# Mutations in a minibinder against a DUF3299 protein

The target was the DUF3299 domain-containing protein from Litorivicinus lipolyticus.

Target sequence: MIKSVGAIALLFSALGASASWFSSDDPIRLDDARLKQSYASWDGLIPPDAYAWVPENPSFELIDSDEFQRQLEASGASLNEGMQGKAIGIGGFMVPIDVDGQQVLTFLLVPEAGQCVHVPAPPINQTVLVDASLNPVLLRDLYQPIWVNGDIRVSRGDTDLAEYGYLLVDPRVYDLEIPDYDAALVPRHSGD

Starting binder: RAERIRALQRRQGFRGSPRFARALAALPPETFDEIVAAVERGHTLILVLVNGEPRVFPRRPRR

This is the structural model for those sequences.
């Protein structure tokens, strides 16, 4: 650390506040170059035809049928093998798994705030285990949207809270403002 | 109907989720009513992306 870090080089961080020690993570905007490198969407983690069988306006009787429920489960368990080994960035919410104080060593990344905690887990193709054990990240509130860069692997596994379909290694985490996260999630062409 | 969507969001833990609210608002009224009744019987709701569009389906109780 430079000599002035004891006093000066971290001027943009409160010098007496150890909580900002890991924070290189002022909220970033969607047009930041770090977000645009290898953008992945939650839809991109789903094989292209996984849900093609789903009718636009199914009756509740159909939705409640054993076959529909079984097919829906199978669709959610399918993984996009084309994602294997890609350097990506993706936005979501942190669900801490392994925590040491304010440092998070592993967490689940999920598309909706509160999933796996207050809300049932998403399908496994919408659940990413993030391995930050080599460079732990600051603990975030369940409702704080974040952007995570890393190298994605198609790797199914389990945690105490949920099953996941993807592993993200060498992560770098940034905070997002809520409007920027909402904008990143809007489909490019909306249906009625 | 908007009040019922917000109540369902709170009950299911999807507070402040625009995708969850939009998916519910897109349902035909009779399907919406039946989903509400299913939640009252103990179903949970799952949010999935179908061709990039958020959709909500009930999931049968685990038991």
């Amino acid at each position: 650390m430079i000599k002035s870090v004891g006093a000066i080089a971290l001027l943009f961080s409160a010098l007496g506040a150890s909580a900002s020690w890991f924070s290189s993570d002022d909220p970033i905007r969607l047009d930041d170059a770090r977000l645009k490198q290898s953008y992945a969407s939650w839809d991109g983690l789903i094989p292209p035809d996984a849900y093609a069988w789903v009718p636009e306006n199914p009756s509740f009787e159909l939705i409640d049928s054993d076959e529909f429920q079984r097919q829906l489960e199978a669709s959610g368990a399918s993984l996009n093998e084309g994602m294997q080994g890609k350097a990506i960035g993706i936005g979501g919410f942190m669900v801490p798994i392994d925590v040491d104080g304010q440092q998070v060593l592993t967490f689940l990344l999920v598309p909706e705030a509160g999933q796996c905690v207050h809300v049932p887990a998403p399908p496994i193709n919408q659940t990413v285990l993030v391995d930050a054990s080599l460079n732990p990240v600051l603990l975030r509130d369940l409702y704080q949207p974040i952007w995570v860069n890393g190298d994605i692997r198609v790797s199914r596994g389990d945690t105490d809270l949920a099953e996941y379909g993807y592993l993200l290694v060498d992560p770098r985490v940034y905070d997002l403002e809520i409007p920027d996260y909402d904008a990143a999630l809007v489909p490019r062409h909306s249906g009625d | 109907r908007a009040e019922r969507i917000r109540a369902l969001q709170r009950r299911q833990g999807f507070r402040g989720s625009p995708r969850f609210a939009r998916a519910l608002a897109a349902l035909p009224p009779e399907t919406f009513d039946e989903i509400v009744a299913a939640v009252e019987r103990g179903h949970t709701l799952i949010l999935v992306l179908v061709n990039g569009e958020p959709r909500v389906f009930p999931r049968r109780p685990r038991r």

All structures and binding outcomes described here were predicted by computation rather than measured.

## The Glu112 loop and the Phe60 helix

The first step mutated binder Leu47, a strand residue resting against target Glu112, to Trp. The design ranked lower than the start and had no reliable placement on the target. The indole may have been too bulky for this position.

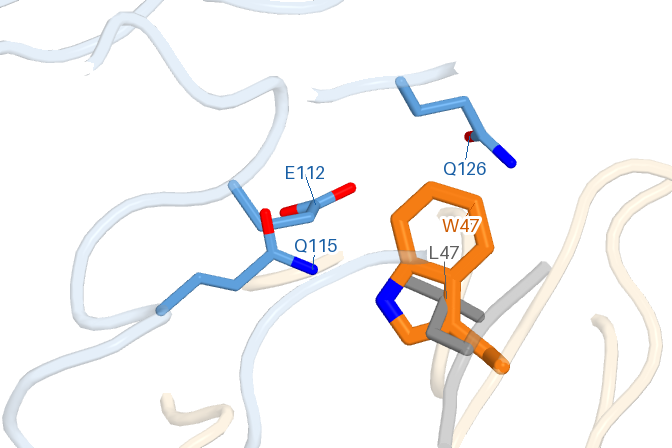
Leu47 to Trp, with the old side chain in gray, the new one in orange and target Glu112, Gln115 and Gln126 in blue. Here and below, any dashes link polar atoms that lie close in one sampled model; the text follows the consensus of the predictions, so the two can differ.

The next step combined binder Phe14 to Lys with Arg41 to Met. Phe14 had lain against target Glu112 and Val119, while Arg41 grazed target Phe60. The pair ranked far lower. No dependable binding mode emerged, and neither mutation could be blamed alone.

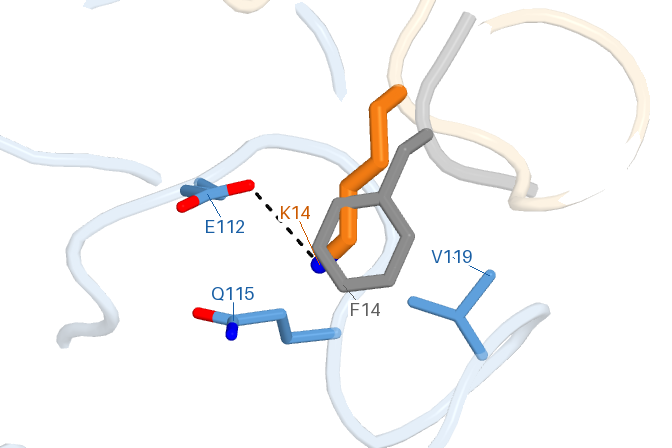
Phe14 to Lys beside target Glu112, Gln115 and Val119.

Binder His43, a loop residue in marginal contact with target Asp64, was then mutated to Tyr. This design ranked higher and became the running best. Tyr43 packed against target Phe60 and Asp64 and hydrogen-bonded to the latter, although binder Val50 lost contact with target Val54. A ring bearing a hydroxyl probably suited this pairing of aromatic and acidic neighbours.

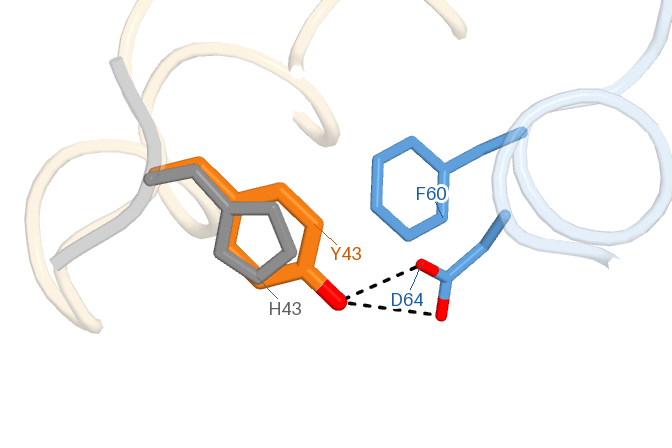
His43 to Tyr beside target Phe60 and Asp64.

Three binder mutations followed together: Glu34 to Leu, Ala38 to Ser and Phe57 to Lys. The first two positions had touched target Phe60, and Phe57 had sat among target Val54, Ile63, Phe68 and Leu72. The result ranked far below the running best, with no trustworthy complex. Placing a charge in that hydrophobic patch was a plausible cause, though it was not tested separately.

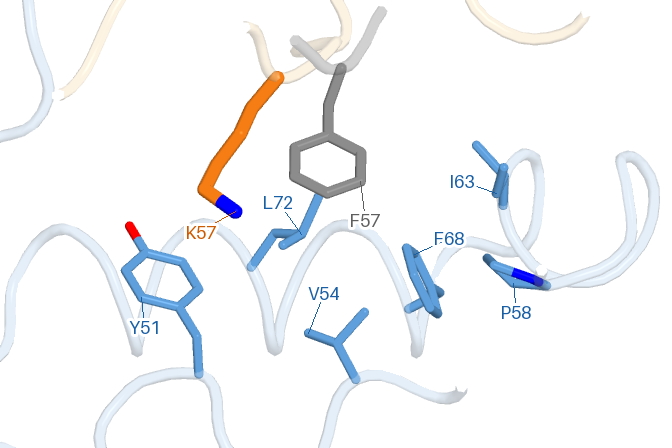
Phe57 to Lys among target Val54, Ile63, Phe68 and Leu72.

## Around His118 and Val119

In a binder loop, Gly13 to Arg was paired with Phe14 to Arg. Gly13 had only brushed target Ala113 and Val119, and Phe14 lay against target Glu112. Ranking higher, the pair was carried forward. Arg13 reached target His118, Arg14 packed against target Val119, and binder Pro18 gained contact with target Asp182. Long cationic side chains may have suited this acidic target, but their individual contributions were unresolved.

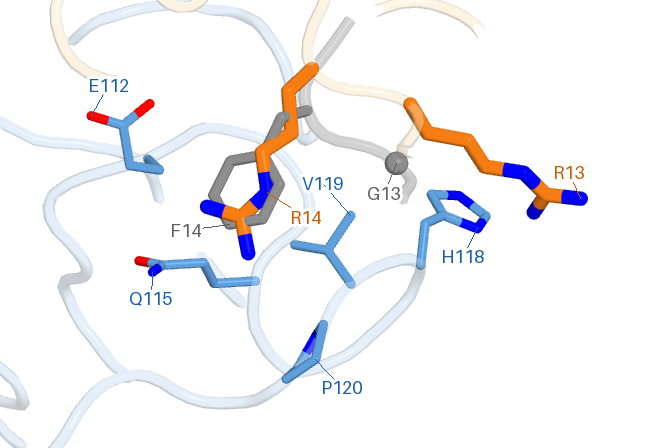
Gly13 to Arg and Phe14 to Arg near target Glu112, His118 and Val119.

The following step mutated binder Arg14 to Lys and Pro28 to Thr. Arg14 had rested on target Val119, while Pro28 skimmed target Asn57. The design ranked much lower. Thr28 kept that faint contact, but Lys14 left Val119 and only grazed target Glu112 and Gln115, and binder Leu47 came away from Glu112. The shifts suggested that positive charge alone was insufficient at position 14, although losing a rigid proline might also have mattered.

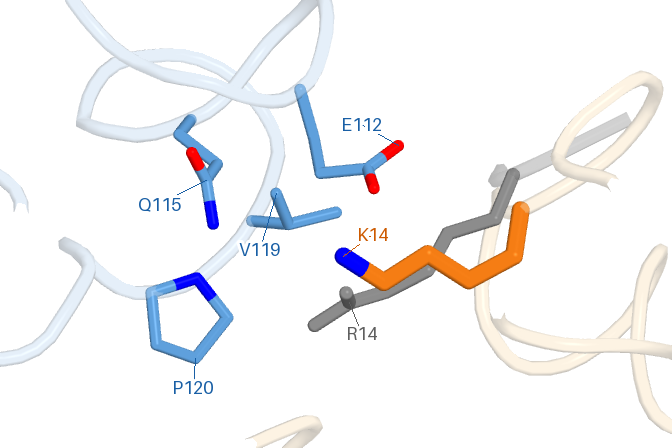
Arg14 to Lys near target Glu112, Gln115 and Val119.

## The binder's strands

Binder Leu47, still against target Glu112 in the running best, was again mutated to Trp. In this background it ranked far lower. Trp47 touched target Pro111 and Glu112, while binder Arg15 and Pro18 gained contacts with target Tyr143 and Tyr181, respectively. The added contacts did not explain the drop, but crowding could account for both tryptophan results.

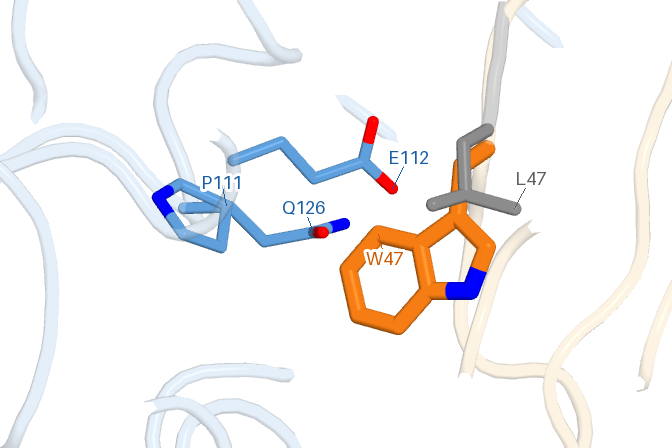
Leu47 to Trp beside target Pro111, Glu112 and Gln126.

Next, binder Arg59, which scarcely reached target Gln69 and Pro120, was mutated to Phe. The ranking was essentially unchanged, and the mutation was not kept. The ring lay along target Gln69, Leu72 and Glu73. Binder Ile46 moved from target Leu72 to Pro120, and binder Thr44 lost Pro120, so gains and losses may have cancelled.

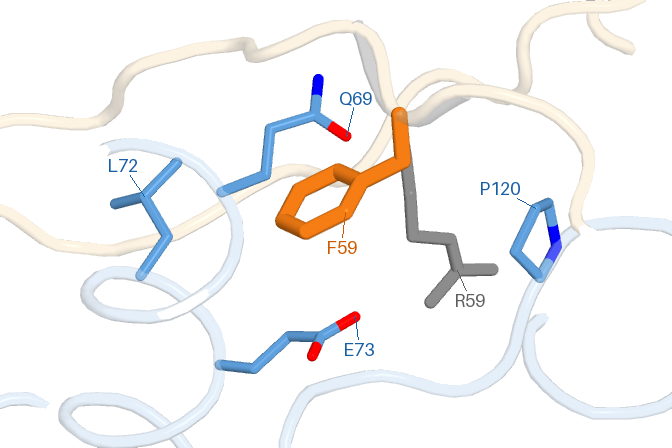
Arg59 to Phe near target Gln69, Leu72, Glu73 and Pro120.

Binder Leu47 to Pro altered the residue lying against target Glu112. This variant ranked lower. Pro47 made only glancing contact with target Glu112, Gln115 and Pro123, and binder Ile46 lost target Leu72. Proline restricts the backbone and lacks an amide hydrogen, so it probably distorted the strand.

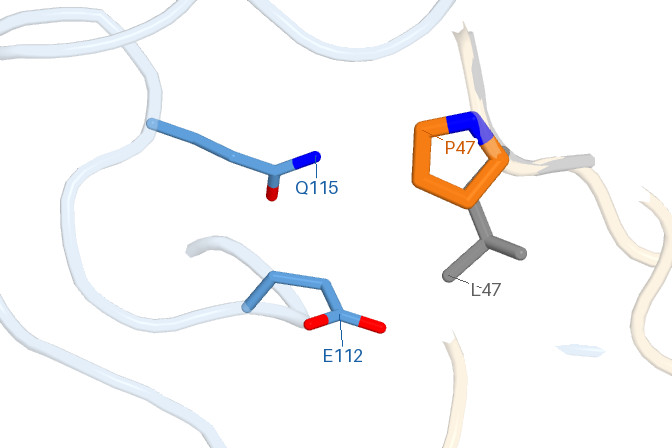
Leu47 to Pro beside target Glu112 and Gln115.

Another step combined binder Glu34 to Asp, Leu49 to Tyr and Asn51 to Gln. Glu34 had contacted target Phe60, Leu49 target Trp42 and Asp43, and Asn51, weakly, target Asp43 and Pro48. The combination ranked lower. Asp34 retained Phe60, Tyr49 added target Ile46 and Gln126, and Gln51 brushed target Ala52. These contacts offered no clear reason for the decline.

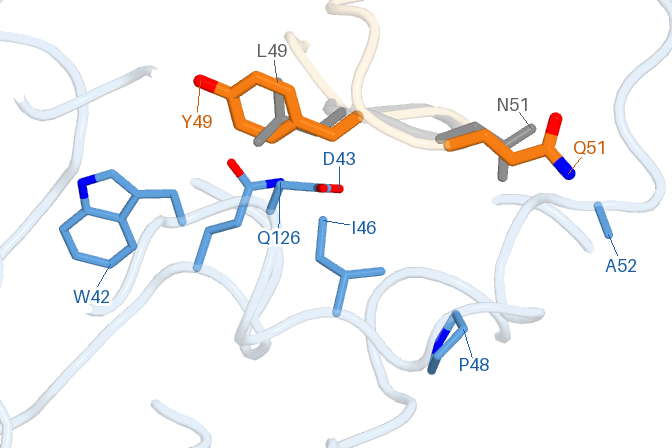
Leu49 to Tyr and Asn51 to Gln near target Trp42, Asp43, Ile46, Ala52 and Gln126.

## Charged side chains and backbone contacts

Binder Arg19, a helix residue that formed a salt bridge with target Glu112 and touched target Leu185, was mutated to Ala. The design ranked about level with the running best, which stayed in place. Ala19 merely grazed target Asp182, but binder Arg14 took over the bridge to Glu112, probably compensating for the loss.

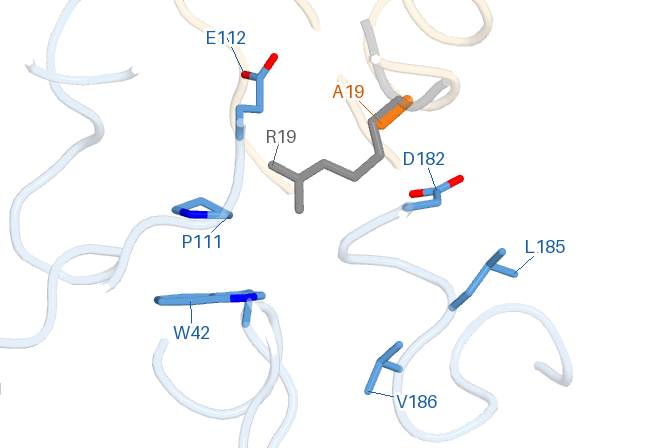
Arg19 to Ala near target Glu112, Asp182 and Leu185.

Binder Ala38 to Arg replaced a helix residue set against target Phe60. It ranked far lower. Arg38 kept Phe60 and formed a salt bridge with target Asp64, but binder Tyr43 lost its hydrogen bond and packing with Asp64, and binder Ile46 lost target Leu72. The new bridge appeared to displace more useful interactions.

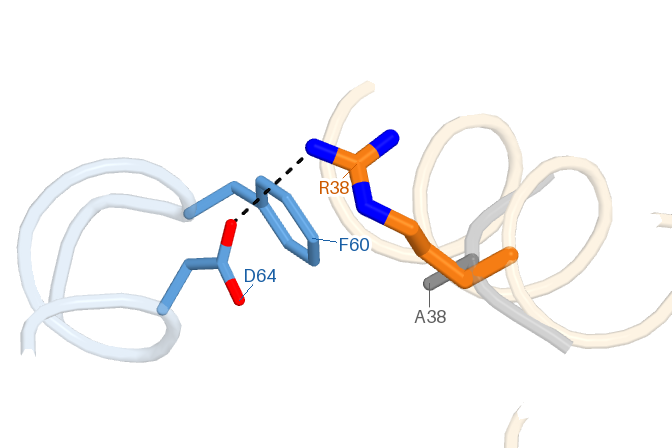
Ala38 to Arg beside target Phe60 and Asp64.

Binder Leu45 to Phe was then made with Arg55 to Glu. Leu45 had lightly touched target Pro120, and Arg55 had hydrogen-bonded to the backbone of target Pro55 and Glu56. The design ranked much lower and could not be placed with confidence. Glutamate cannot donate hydrogen bonds to backbone carbonyls and may have been repelled by nearby acids, although Phe45 could also have contributed.

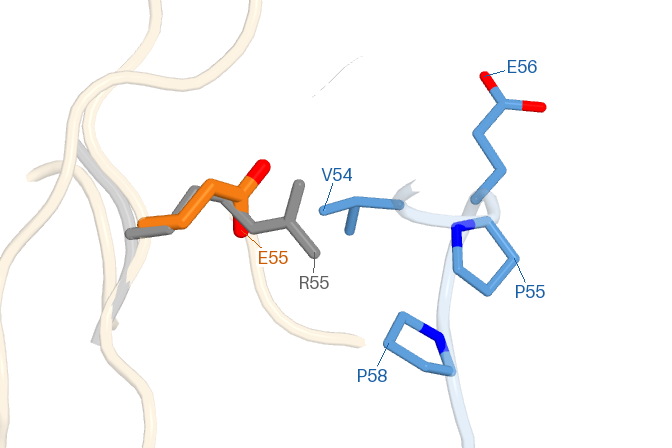
Arg55 to Glu near target Val54, Pro55 and Glu56.

The next step joined binder Arg19 to Ala, Asn51 to Arg and Arg59 to Phe. Arg19 had engaged target Glu112 and Leu185, whereas Asn51 only skimmed target Asp43 and Pro48, as Arg59 did target Gln69 and Pro120. Together they ranked higher, and all three entered the running best.

Ala19 touched Leu185 and made a backbone hydrogen bond to target Asp182. Arg51 hydrogen-bonded to the backbone of target Tyr51, and Phe59 covered target Gln69, Leu72 and Glu73. Binder Arg14 bridged to Glu112 and Ser17 packed against it, while binder Leu47 lost Glu112 and binder Ile46 lost Leu72. Because Ala19 and Phe59 had each been neutral alone, the gain probably came from Arg51 or from the combination.

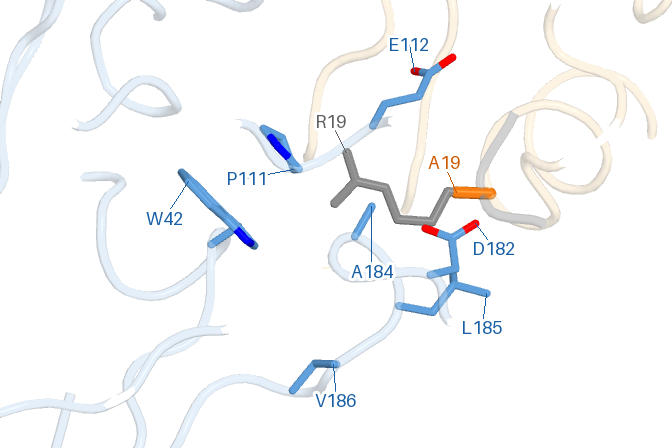
Arg19 to Ala with target Glu112, Asp182, Ala184 and Leu185.

## Contacts at His118, Leu185 and Leu72

Binder Arg13 to Leu was paired with Val50 to Leu. Arg13 had packed against and hydrogen-bonded to target His118, and Val50 had rested on target Tyr51. The pair ranked far below the running best. Leu13 kept the packing without the hydrogen bond. Leu50 added target Val54, but binder Arg55 lost its bond to the backbone of target Pro55. The polar losses may have outweighed the added hydrophobic contact.

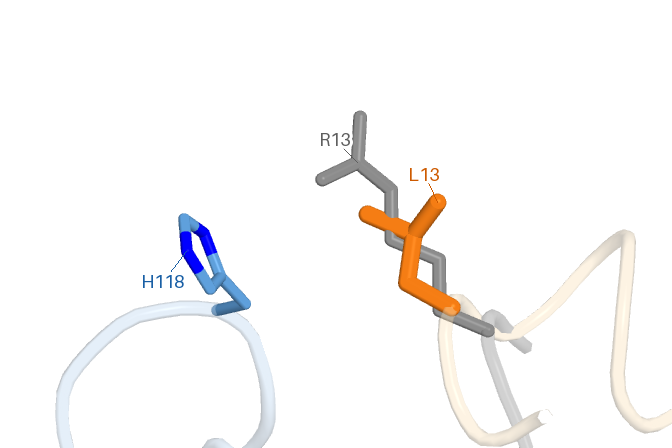
Arg13 to Leu beside target His118.

Binder Arg22, a helix residue just within reach of target Leu185, was mutated to Met. A far lower ranking followed. Met22 had no persistent target contact, binder Pro18 and Ala19 both lost target Asp182, and Ala19 also lost Leu185. Arg22 may have helped position this helix, perhaps through its charge, despite touching so little.

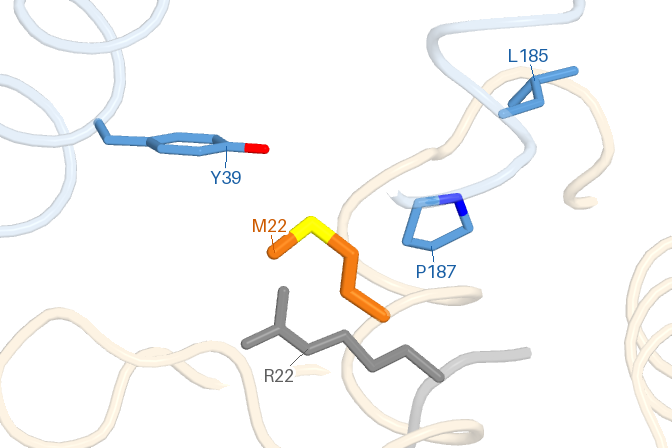
Arg22 to Met near target Tyr39, Leu185 and Pro187.

Binder Phe59 to Tyr added a hydroxyl to the ring lying on target Gln69, Leu72 and Glu73. The variant ranked much lower. Tyr59 only brushed those residues, binder Arg13 lost its hydrogen bond to target His118, and binder Ile46 left target Pro120. Loose contact alone was an unlikely cause, since arginine had been tolerated here in an earlier background; the hydroxyl may instead have shifted the binder.

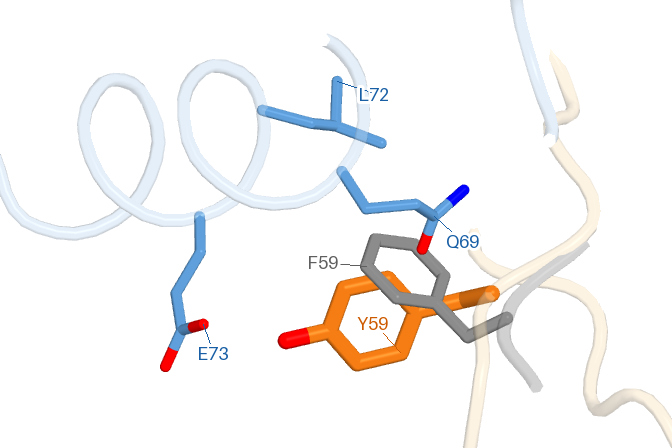
Phe59 to Tyr beside target Gln69, Leu72 and Glu73.

## The whole interface

The best design carried Gly13 to Arg, Phe14 to Arg, Arg19 to Ala, His43 to Tyr, Asn51 to Arg and Arg59 to Phe. It ranked far higher than the start, and its interface was predicted with confidence.

Final binder: RAERIRALQRRQRRRGSPAFARALAALPPETFDEIVAAVERGYTLILVLVRGEPRVFPFRPRR

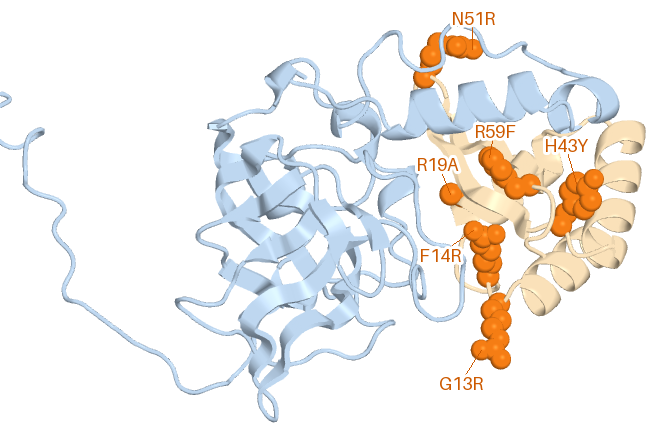
The final complex, with the target in pale blue, the binder in pale orange and side chains that differ from the start as orange spheres.

The predictions favored hydrophobic packing supported by well-placed hydrogen-bond donors. Binder Phe57 lay against target Ile63, Phe68 and Leu72, with Phe59 also reaching Leu72. Binder Val48 and Val50 met target Tyr51, and Leu49 met target Trp42. At target Phe60 and Asp64, the preferred arrangement was Tyr at binder position 43 with a small residue at 38.

Arginine was favored at binder positions 13 and 14, facing target His118, Val119 and Glu112, and at 51 and 55, bonding to target backbone, although this evidence came from combined mutations. Binder Arg22 was preferred over Met, and the unmutated Arg60 paired with target Asp64 and Asp66. Ala sufficed at binder position 19 when Arg14 supplied the salt bridge.

On the binder, the predictions disfavored Trp or Pro at 47, Arg at 38 and Tyr at 59, as well as combinations containing Leu at 13, Lys at 14 or 57, or Glu at 55. Extra contacts did not reliably improve predicted binding, particularly when they cost existing hydrogen bonds.